The target is a 4'-phosphopantetheinyl transferase domain-containing protein from Candidatus Kaiserbacteria.

Target sequence: MNIGIDIVRISRVEEMLRDPVRAGEVFAPEEMTADIQTMAGRFAAKEAYFKAVGEKRDWKSVLVLKHEGGMPYLVCPEENRAKVSISHDGDYATAIVLIE

The starting antibody, with heavy chain (HC) and light chain (LC) each numbered sequentially as shown: VH: EVQLVESGGGLVQPGGSLRLSCAASGFTISDYLMSWVRQAPGKGLEWVSVILFESFIFYADSVKGRFTISRHNSKNTLYLQMNSLRAEDTAVYYCARNGDPDYVWGQGTTVTVSS VL: DIVMTQSPSFLSASVGDRVTITCRASQGVSLNLAWYQQKPGKAPKLLIYAISHLQSGVPSRFSGSGSGTEFTLTISSLQPEDFATYYCQQSYDLSSITFGQGTKLEIK

Predicted complex (target, then binder):
Amino acid sequence: MNIGIDIVRISRVEEMLRDPVRAGEVFAPEEMTADIQTMAGRFAAKEAYFKAVGEKRDWKSVLVLKHEGGMPYLVCPEENRAKVSISHDGDYATAIVLIE
Amino acid sequence: EVQLVESGGGLVQPGGSLRLSCAASGFTISDYLMSWVRQAPGKGLEWVSVILFESFIFYADSVKGRFTISRHNSKNTLYLQMNSLRAEDTAVYYCARNGDPDYVWGQGTTVTVSS
Amino acid sequence: DIVMTQSPSFLSASVGDRVTITCRASQGVSLNLAWYQQKPGKAPKLLIYAISHLQSGVPSRFSGSGSGTEFTLTISSLQPEDFATYYCQQSYDLSSITFGQGTKLEIK
């Protein structure tokens, strides 16, 4: 059972999104939204996922999506063994990923 | 409840212009990555353009410099301005909301470029 | 551009058959592979996203699999309403989203 956590300043992700080529290297179209807090949470979740698996992978080898109702989930090779929670406060987004 | 409705298609001569509209209901268009996709008669699907916000826009090479994607947030409407039209632009044009949580497609509007 | 090649281009099958359609990408597309169904005169309908995830409202007889450059759409028991053209799509390269050429499925 592995765990990863990450915290990111929302403005860092906002700046990244002003460069669509750079943003497209990190996010799939399915993950793209104009809600910068959501995008910052997704970025933190990918970072947390890489920490939990213990290696850096292609940014788009994990997708951070939402169920109807807003709960985040991961699409990744670990499938349902990978769980995520995302939170925002002020200028920061944080995410935790657990891989069973 | 989520719906996209395209309009503005028609018959136009080569070199002419048209503006397509896509009215959205049930969601706020400015929150999503929005696309135009076209399909020539009897052919497959071809992606045309995508927009998330003003500085986040891509075009297919076949339309770059001739087509402009935009939106009007208070009207909740996506646009495709098509200039310098060619016969090969003849197609049904669909607007689509990409991903998260669901993909949504309109029913399409037909553009015919012919003398 | 990432070229998406489907096989077969045409497929004829009977109600109840298991049907498989293959899509090959000219380079790896990670998880960014979707399948669409299109009936004559209608807009495309998303069936599967992220290789294997069913879109809401899609019957469970549809499934997707694959990795890297090779992907498969399967219909486990063909129904009359499944007569359509099927497209795979990659969205790995946001600046050049591409579709396969399509597979037309005809019911015998």
């Amino acid at each position: 059972m592995n765990i990863g956590i990450d915290i990111v300043r929302i403005s860092r992700v906002e700046e990244m999104l002003r460069d669509p080529v750079r943003a497209g290297e990190v996010f799939a179209p399915e993950e793209m939204t104009a809600d910068i807090q959501t995008m910052a949470g997704r970025f933190a979740a990918k970072e947390a996922y890489f920490k939990a698996v213990g290696e850096k992978r292609d940014w788009k080898s994990v997708l951070v999506l939402k169920h109807e109702g807003g709960m985040p989930y991961l699409v990744c090779p670990e499938e349902n063994r990978a769980k995520v929670s995302i939170s925002h406060d002020g200028d920061y987004a944080t995410a935790i990923v657990l891989i069973e | 409840e989520v719906q996209l409705v395209e309009s503005g298609g028609g018959l136009v001569q080569p070199g002419g212009s048209l503006r397509l509209s896509c009215a959205a209901s049930g969601f706020t268009i400015s929150d999503y990555l929005m696309s135009w996709v076209r399909q020539a008669p009897g052919k497959g699907l071809e992606w045309v353009s995508v927009i998330l916000f003003e500085s986040f826009i891509f075009y297919a090479d076949s339309v770059k410099g001739r087509f402009t994607i935009s939106r009007h947030n208070s009207k909740n409407t996506l646009y495709l301005q098509m200039n310098s039209l060619r016969a090969e632009d003849t197609a049904v044009y669909y607007c689509a909301r990409n991903g998260d949580p669901d993909y949504v497609w309109g029913q399409g509007t037909t553009v015919t470029v012919s003398s | 551009d990432i070229v998406m090649t489907q096989s077969p281009s045409f497929l004829s099958a009977s109600v109840g058959d298991r049907v498989t359609i293959t899509c090959r990408a000219s380079q790896g597309v990670s998880l960014n592979l979707a399948w669409y169904q299109q009936k004559p005169g209608k807009a495309p309908k998303l069936l599967i996203y992220a290789i294997s995830h069913l879109q809401s409202g899609v019957p469970s007889r549809f499934s997707g699999s694959g990795s890297g450059t090779e992907f498969t759409l399967t219909i486990s028991s063909l129904q009359p309403e499944d007569f359509a053209t099927y497209y795979c799509q990659q969205s790995y390269d946001l600046s050049s989203i591409t579709f396969g050429q399509g597979t037309k499925l005809e019911i015998k």

Nobody has measured binding here; the structures and the effects of every mutation alike are computed by a structure prediction model.

The sequence containing HC p.Leu33Ala + HC p.Asp100Ser + HC p.Tyr103Phe is predicted to bind the target far more loosely, so the template stays as it is. In the template, HC Leu33 in CDR-H1 packs against target Pro29 and Met32. In CDR-H3, HC Asp100 forms a salt bridge with target Arg42, and HC Tyr103 hydrogen-bonds to and packs against target Glu30. The model places none of the three new side chains reliably. Alanine is smaller, serine uncharged and phenylalanine without a hydroxyl, so all three contacts probably suffer, but the mutant cannot say which loss matters.

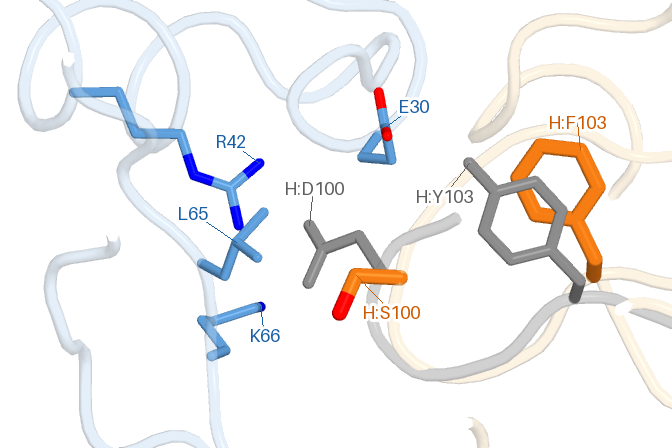
Close-up of HC p.Asp100Ser + HC p.Tyr103Phe, with the old side chains gray, the new ones orange and target residues Glu30, Arg42, Leu65 and Lys66 blue. These views use one predicted model apiece and draw its polar contacts as dashes; the text follows the consensus of the predictions, so the two can differ.

The binder bearing LC p.Tyr92Lys is predicted to stick to the target worse than the template, and is dropped. LC Tyr92, in CDR-L3, hydrogen-bonds to target Asp58, packs on target Asp58 and Lys60, and makes a backbone hydrogen bond to Lys60. Only that backbone bond survives in the mutant. Nearby, LC Ser30 loses its hydrogen bond to the backbone of target Lys60, while HC Phe53 gains packing on target Ala34. The likely cost is the aromatic ring, which lysine does not replace.

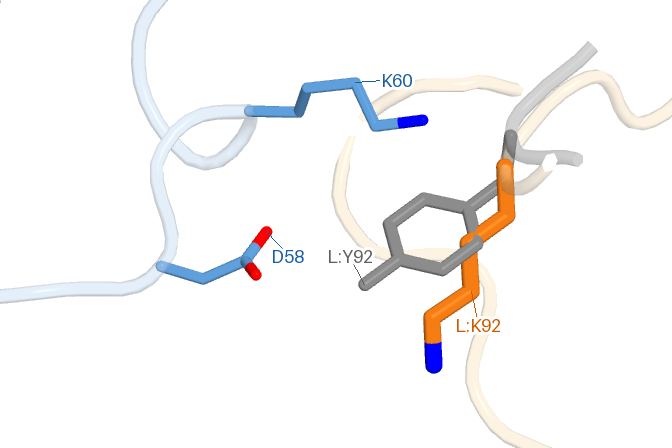
Close-up of LC p.Tyr92Lys with target residues Asp58 and Lys60.

Computed for HC p.Leu52Pro + HC p.Phe56Tyr: much weaker binding to the target, and the template is kept. Both residues sit in CDR-H2. HC Leu52 packs on target Met32 and Thr33, and HC Phe56 on target Pro20, Ala23 and Met32. Neither replacement settles into a dependable position, so its new contacts cannot be read. Tyrosine keeps the ring but puts a polar hydroxyl into a largely apolar setting, while proline gives up leucine's flexible side chain. Either could hurt, and the pair does not separate them.

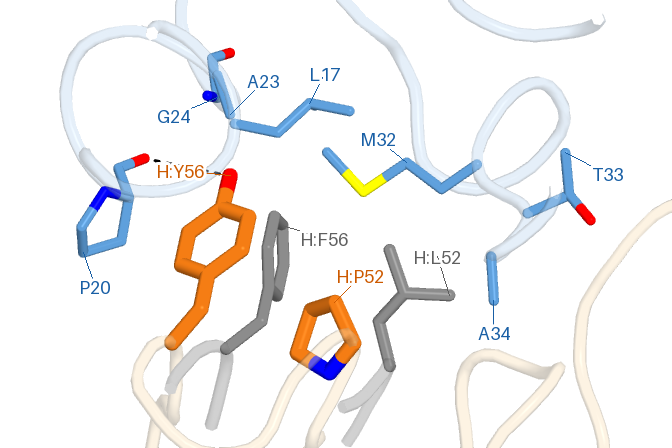
Close-up of HC p.Leu52Pro + HC p.Phe56Tyr with target residues Leu17, Pro20, Ala23, Gly24, Met32, Thr33 and Ala34.

The sequence containing HC p.Phe56Pro is predicted to bind the target more loosely, and the template does not change. This mutant tests position 56 alone. The phenylalanine's packing on target Pro20, Ala23 and Met32 gives way to a proline with no lasting contact. HC Phe58 also loses target Pro20 and Val21, while HC Ile57 picks up Pro20 and HC Phe53 picks up target Ala34. Those gains apparently do not make up for the large apolar side chain that is missing.

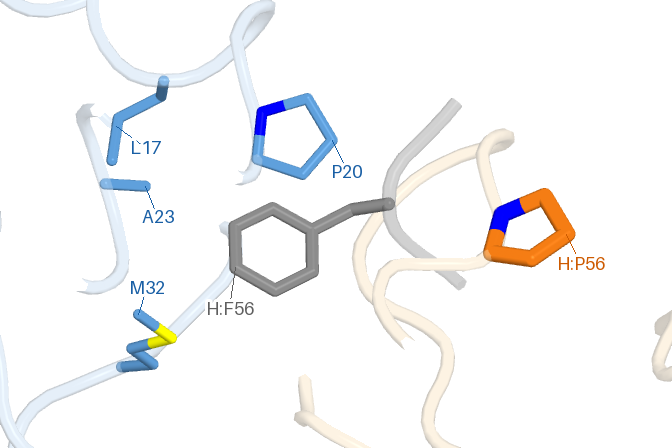
Close-up of HC p.Phe56Pro with target residues Leu17, Pro20, Ala23 and Met32.

The binder bearing HC p.Phe56Ala + LC p.Ser91Met + LC p.Tyr92Ser is predicted to stick to the target far worse than the template, which carries on unaltered. At stake are the HC Phe56 packing just described, the packing of LC Ser91 in CDR-L3 on target Pro29, and the LC Tyr92 contacts with target Asp58 and Lys60. The model is unsure of all three new side chains. Two of the mutations swap a big aromatic residue for a tiny one, which probably leaves surface uncovered, but the share of each is unknown.

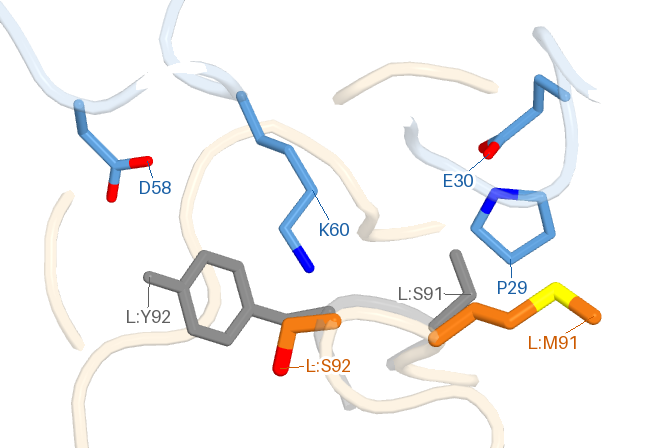
Close-up of LC p.Ser91Met + LC p.Tyr92Ser, the variant laid onto the earlier design's pose, with target residues Pro29, Glu30, Asp58 and Lys60.

Computed for HC p.Leu33Val + LC p.Tyr92Glu: much weaker binding to the target, so neither mutation is carried forward. HC Leu33 packs on target Pro29 and Met32, and valine is a slightly shorter apolar substitute. LC Tyr92 touches both target Asp58 and Lys60. Neither new side chain is placed with any certainty. Like lysine before it, glutamate lacks the tyrosine ring, a plausible part of the loss, though the valine may contribute too.

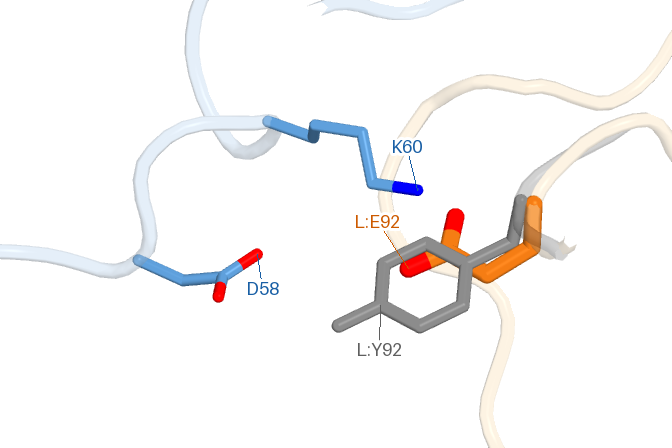
Close-up of LC p.Tyr92Glu with target residues Asp58 and Lys60.

The sequence containing HC p.Phe56Leu + LC p.Ser91Lys is predicted to bind the target with about the same tightness, and the template is retained. HC Leu56 still packs on target Pro20 and Met32, though no longer on Ala23, and LC Lys91 packs on target Pro29 as the serine did. HC Phe53 gains target Ala34, HC Ser55 gains a hydrogen bond to the backbone of target Arg18, and HC Phe58 loses target Val21. Leucine is also large and apolar, which may be why position 56 tolerates it here.

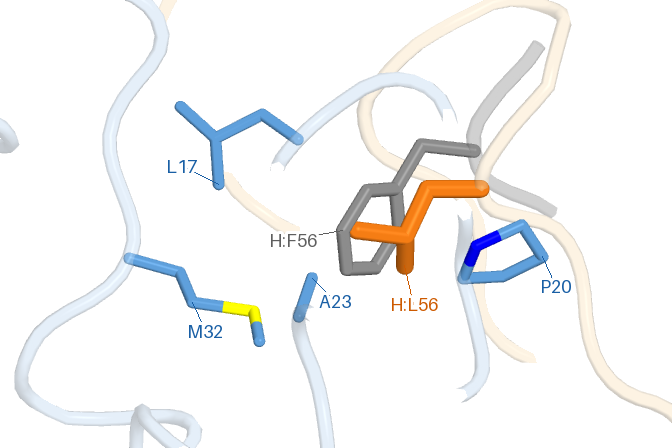
Close-up of HC p.Phe56Leu with target residues Leu17, Pro20, Ala23 and Met32.

The binder bearing LC p.Tyr92Ser is predicted to stick to the target worse than the template, and is set aside. This isolates one mutation from an earlier trio. The backbone hydrogen bond to target Lys60 remains, but the side chain's hydrogen bond to target Asp58 and its packing on Asp58 and Lys60 are gone. LC Ser30 again loses its bond to the Lys60 backbone, and LC Ala50 gains packing on target Val75. Serine, like lysine, offers no ring, which fits the result.

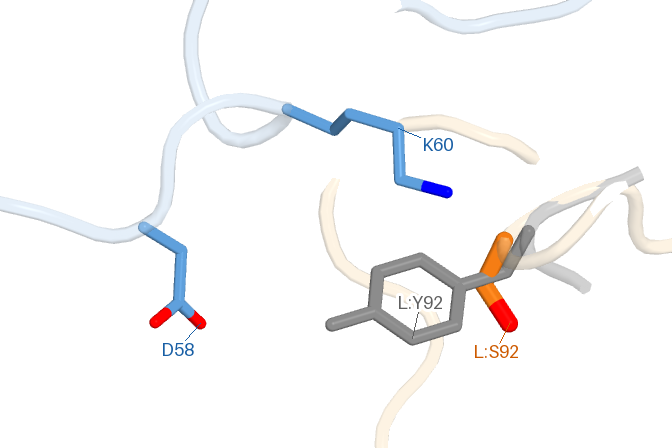
Close-up of LC p.Tyr92Ser with target residues Asp58 and Lys60.

Computed for LC p.His53Val: practically unaltered binding to the target, and the template keeps its histidine. LC His53 lies in CDR-L2 and packs on target Val75. Valine packs on the same residue, and LC Leu31 adds a contact with target Val62. One modest apolar contact seems to replace another, which would explain the small effect.

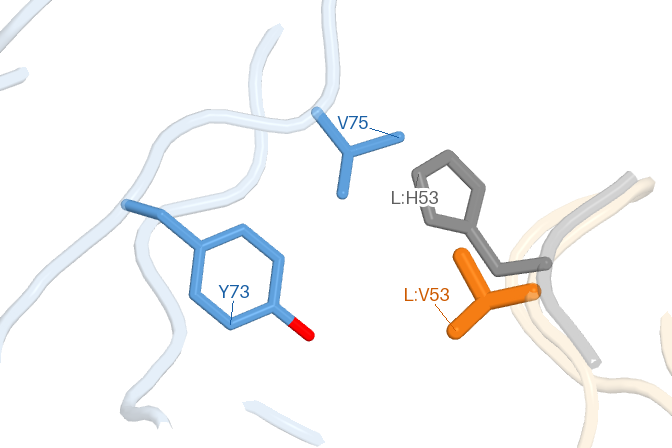
Close-up of LC p.His53Val with target residues Tyr73 and Val75.

The sequence containing HC p.Ser55Thr + LC p.Ala50Asn is predicted to bind the target more loosely, and the template stands. HC position 55, in CDR-H2, only grazes target Arg18 and Pro20 with either residue. LC Ala50, in CDR-L2, lightly touches target Leu63 and Val75; asparagine instead hydrogen-bonds to target Glu30. HC Phe53 gains target Ala34, but LC Tyr49 loses its hydrogen bond to target Tyr73. Polar asparagine may suit this apolar spot poorly, yet the pair leaves the cause open.

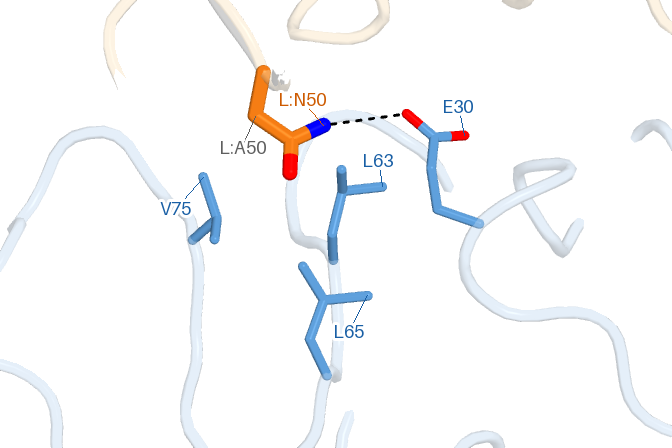
Close-up of LC p.Ala50Asn with target residues Glu30, Leu63, Leu65 and Val75.

The binder bearing LC p.Asn32Ser is predicted to stick to the target better than the template, and becomes the new template. LC Asn32, in CDR-L1, has only glancing contacts with target Ala28, Glu30, Lys60 and Leu63. Serine keeps just the one with Ala28, while neighbouring LC Leu31 gains packing on target Val62. The smaller side chain may give its neighbour room, but these slight changes do not really account for the gain.

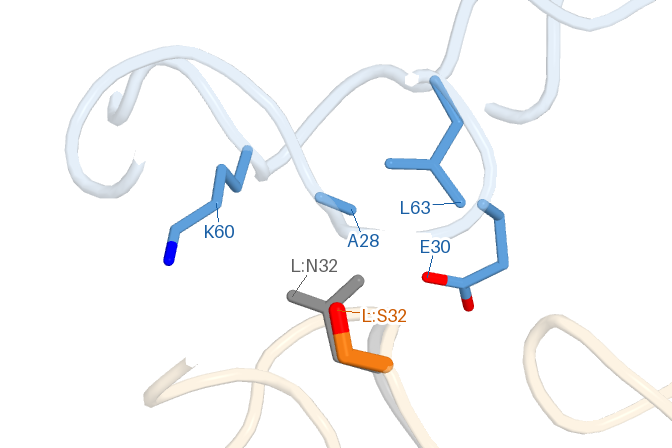
Close-up of LC p.Asn32Ser with target residues Ala28, Glu30, Lys60 and Leu63.

Computed for HC p.Phe58His + HC p.Asp100Glu: weaker binding to the target, so the template, with LC Ser32, is unchanged. HC Phe58 in CDR-H2 packs on target Pro20 and Val21; histidine keeps only Pro20. HC Glu100 preserves the salt bridge with target Arg42, trades packing on target Lys66 for packing on Leu65, and adds a hydrogen bond to the Lys66 backbone. Histidine's greater polarity may be a poor match for Pro20 and Val21, but the contacts do not settle which mutation costs more.

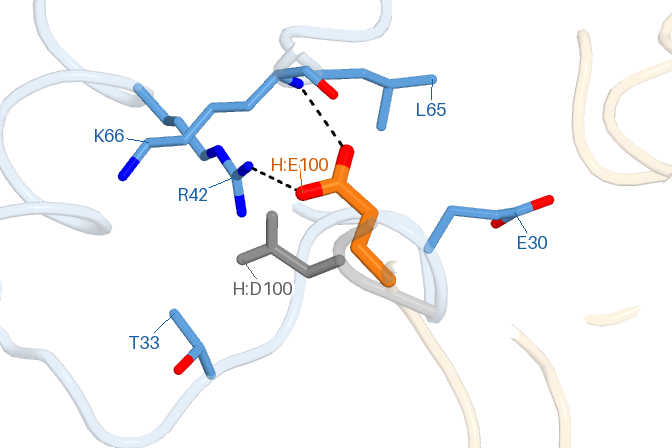
Close-up of HC p.Asp100Glu with target residues Glu30, Thr33, Arg42, Leu65 and Lys66.

The sequence containing HC p.Phe56Trp + HC p.Asn98Trp + LC p.Ser32Leu is predicted to bind the target more loosely, and none of the three is kept. HC Trp56 holds on to target Pro20, Ala23 and Met32. HC Trp98, in CDR-H3, turns a light touch on target Pro29 into packing, and LC Leu32 packs on target Ala28, Lys60 and Leu63. HC Tyr103 even gains a hydrogen bond to target Glu30. Against this, HC Phe53 loses target Leu17, HC Phe58 loses Val21 and LC Leu31 loses Val62. The contacts do not explain the decline: more packing is not automatically better.

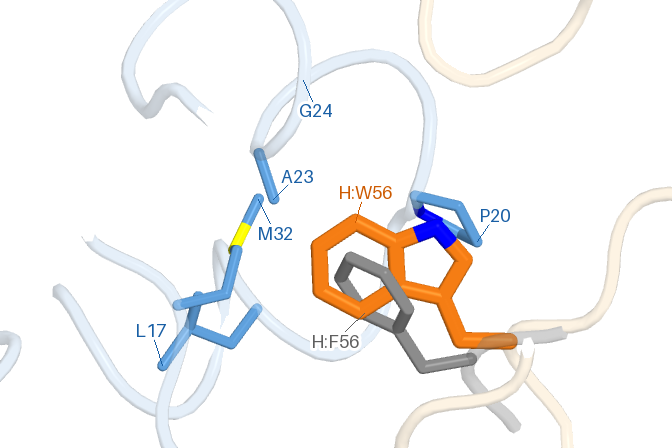
Close-up of HC p.Phe56Trp with target residues Leu17, Pro20, Ala23, Gly24 and Met32.

The binder bearing HC p.Leu52Asn + LC p.Tyr92Lys is predicted to stick to the target far worse than the template, which persists. HC Leu52 packs on target Thr33 and Ala34, whereas asparagine makes only faint contact there and with Met32. LC Lys92 again keeps just the backbone hydrogen bond to target Lys60. A new salt bridge from LC Asp93 to Lys60 does not rescue the mutant. Lysine at 92 alone cost less on an earlier template, so polar asparagine in place of leucine probably adds to the harm.

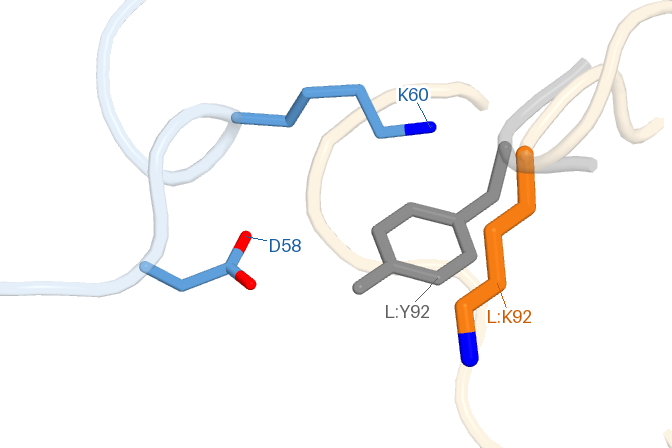
Close-up of LC p.Tyr92Lys with target residues Asp58 and Lys60.

Computed for HC p.Ser55Asp + HC p.Asp100Asn: tighter binding to the target, and both mutations enter the template. HC Asp55 still makes only light contact, now with target Pro20. HC Asn100 gives up the salt bridge with target Arg42, but gains a backbone-to-backbone hydrogen bond with target Glu30, packing on Leu65, and a side-chain hydrogen bond to the backbone of Lys66. HC Phe53 exchanges target Leu17 for Ala34. Asparagine's uncharged, polar amide plausibly suits this hydrogen bonding, though the credit cannot be divided between the two mutations.

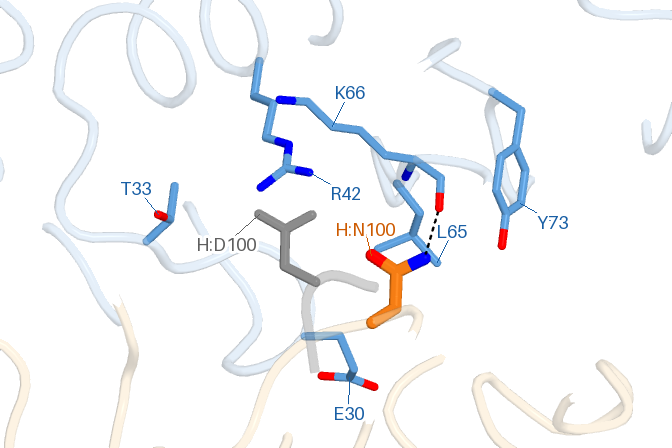
Close-up of HC p.Asp100Asn with target residues Glu30, Thr33, Arg42, Leu65, Lys66 and Tyr73.

The sequence containing LC p.Ser30Phe + LC p.Leu31Trp + LC p.His53Tyr is predicted to bind the target more tightly, and all three join the template. In CDR-L1, LC Ser30 gives up a hydrogen bond to the Lys60 backbone, and LC Phe30 packs on target Asp58, Lys60 and Ser61. LC Trp31 keeps target Ser61, Leu63 and Val75, loses Val62, reaches Cys76 and Pro77, and hydrogen-bonds to the Ser61 backbone. LC Tyr53 adds target Tyr73 to Val75. LC Ser32 now hydrogen-bonds to target Glu30, while LC Tyr92 loses its bond to Asp58 and HC Phe58 loses Val21. Larger aromatic surfaces probably help, but as a group.

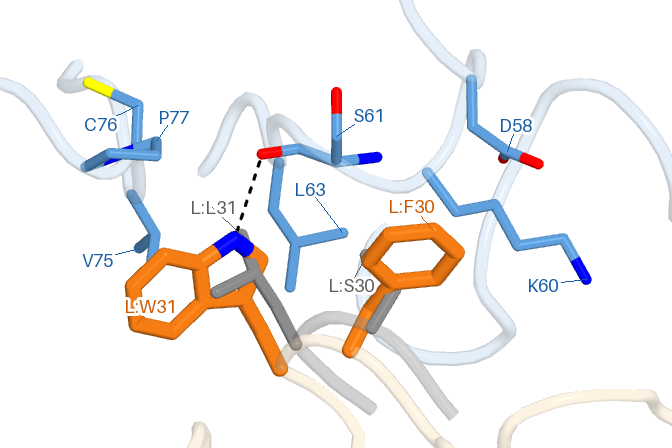
Close-up of LC p.Ser30Phe + LC p.Leu31Trp with target residues Asp58, Lys60, Ser61, Leu63, Val75, Cys76 and Pro77.

The binder bearing LC p.Ser32Asp is predicted to stick to the target far worse than the template, and serine stays. LC Ser32 hydrogen-bonds to target Glu30. Aspartate instead brings a negative charge close to that glutamate, and LC Ser91 loses its own hydrogen bond to Glu30. Repulsion between like charges is the probable cause.

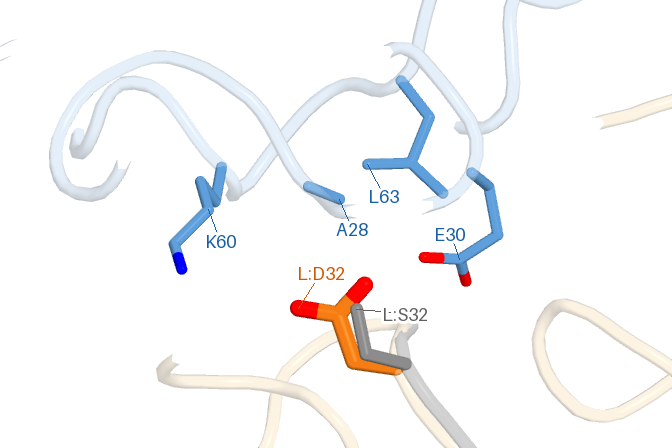
Close-up of LC p.Ser32Asp with target residues Ala28, Glu30, Lys60 and Leu63.

The best design is therefore the template carrying HC p.Ser55Asp + HC p.Asp100Asn + LC p.Ser30Phe + LC p.Leu31Trp + LC p.Asn32Ser + LC p.His53Tyr, predicted to bind far more tightly than the starting antibody: VH: EVQLVESGGGLVQPGGSLRLSCAASGFTISDYLMSWVRQAPGKGLEWVSVILFEDFIFYADSVKGRFTISRHNSKNTLYLQMNSLRAEDTAVYYCARNGNPDYVWGQGTTVTVSS VL: DIVMTQSPSFLSASVGDRVTITCRASQGVFWSLAWYQQKPGKAPKLLIYAISYLQSGVPSRFSGSGSGTEFTLTISSLQPEDFATYYCQQSYDLSSITFGQGTKLEIK

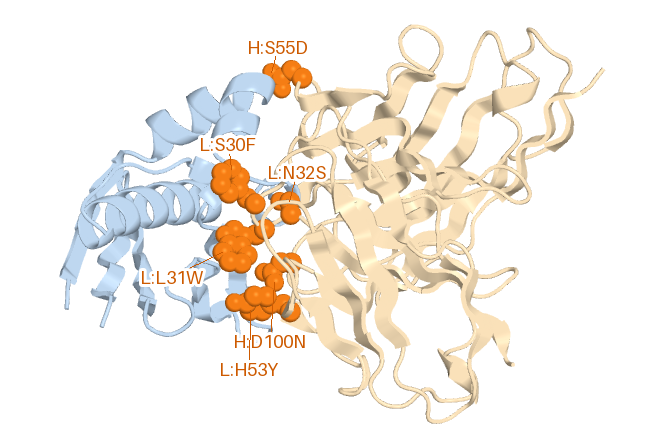
The whole final complex, target pale blue and binder pale orange, with the side chains that differ from the start as orange spheres.

What does this target want from a binder? On the heavy chain, the predictions favor a large apolar side chain at position 56, against target Pro20, Ala23 and Met32. Proline alone is worse there, and leucine is tolerated alongside LC Lys91. Leucine at HC 33 and 52 and phenylalanine at HC 58 also look worth keeping, although their replacements were tried only in combinations. At HC 100, asparagine bonded to the Lys66 backbone appears in a better design, so the salt bridge with target Arg42 does not seem indispensable. Aspartate at HC 55 came with it, and in the final model it forms a salt bridge with target Arg18.

On the light chain, the predictions favor aromatic residues at 30, 31 and 53, over target Lys60, Ser61, Leu63, Tyr73 and Val75, as a set rather than one by one. Tyrosine at LC 92 is best left alone, since lysine and serine each weaken the predicted binding by themselves. LC 32 calls for something small and uncharged: serine is favored, and aspartate beside target Glu30 is strongly disfavored. Leucine there appears only in a weaker trio.

The main things to avoid are negative charge near Glu30, small or polar replacements for the large side chains that pack on the target, and bulk added merely to gain contacts. All of this remains a set of predictions until someone measures binding.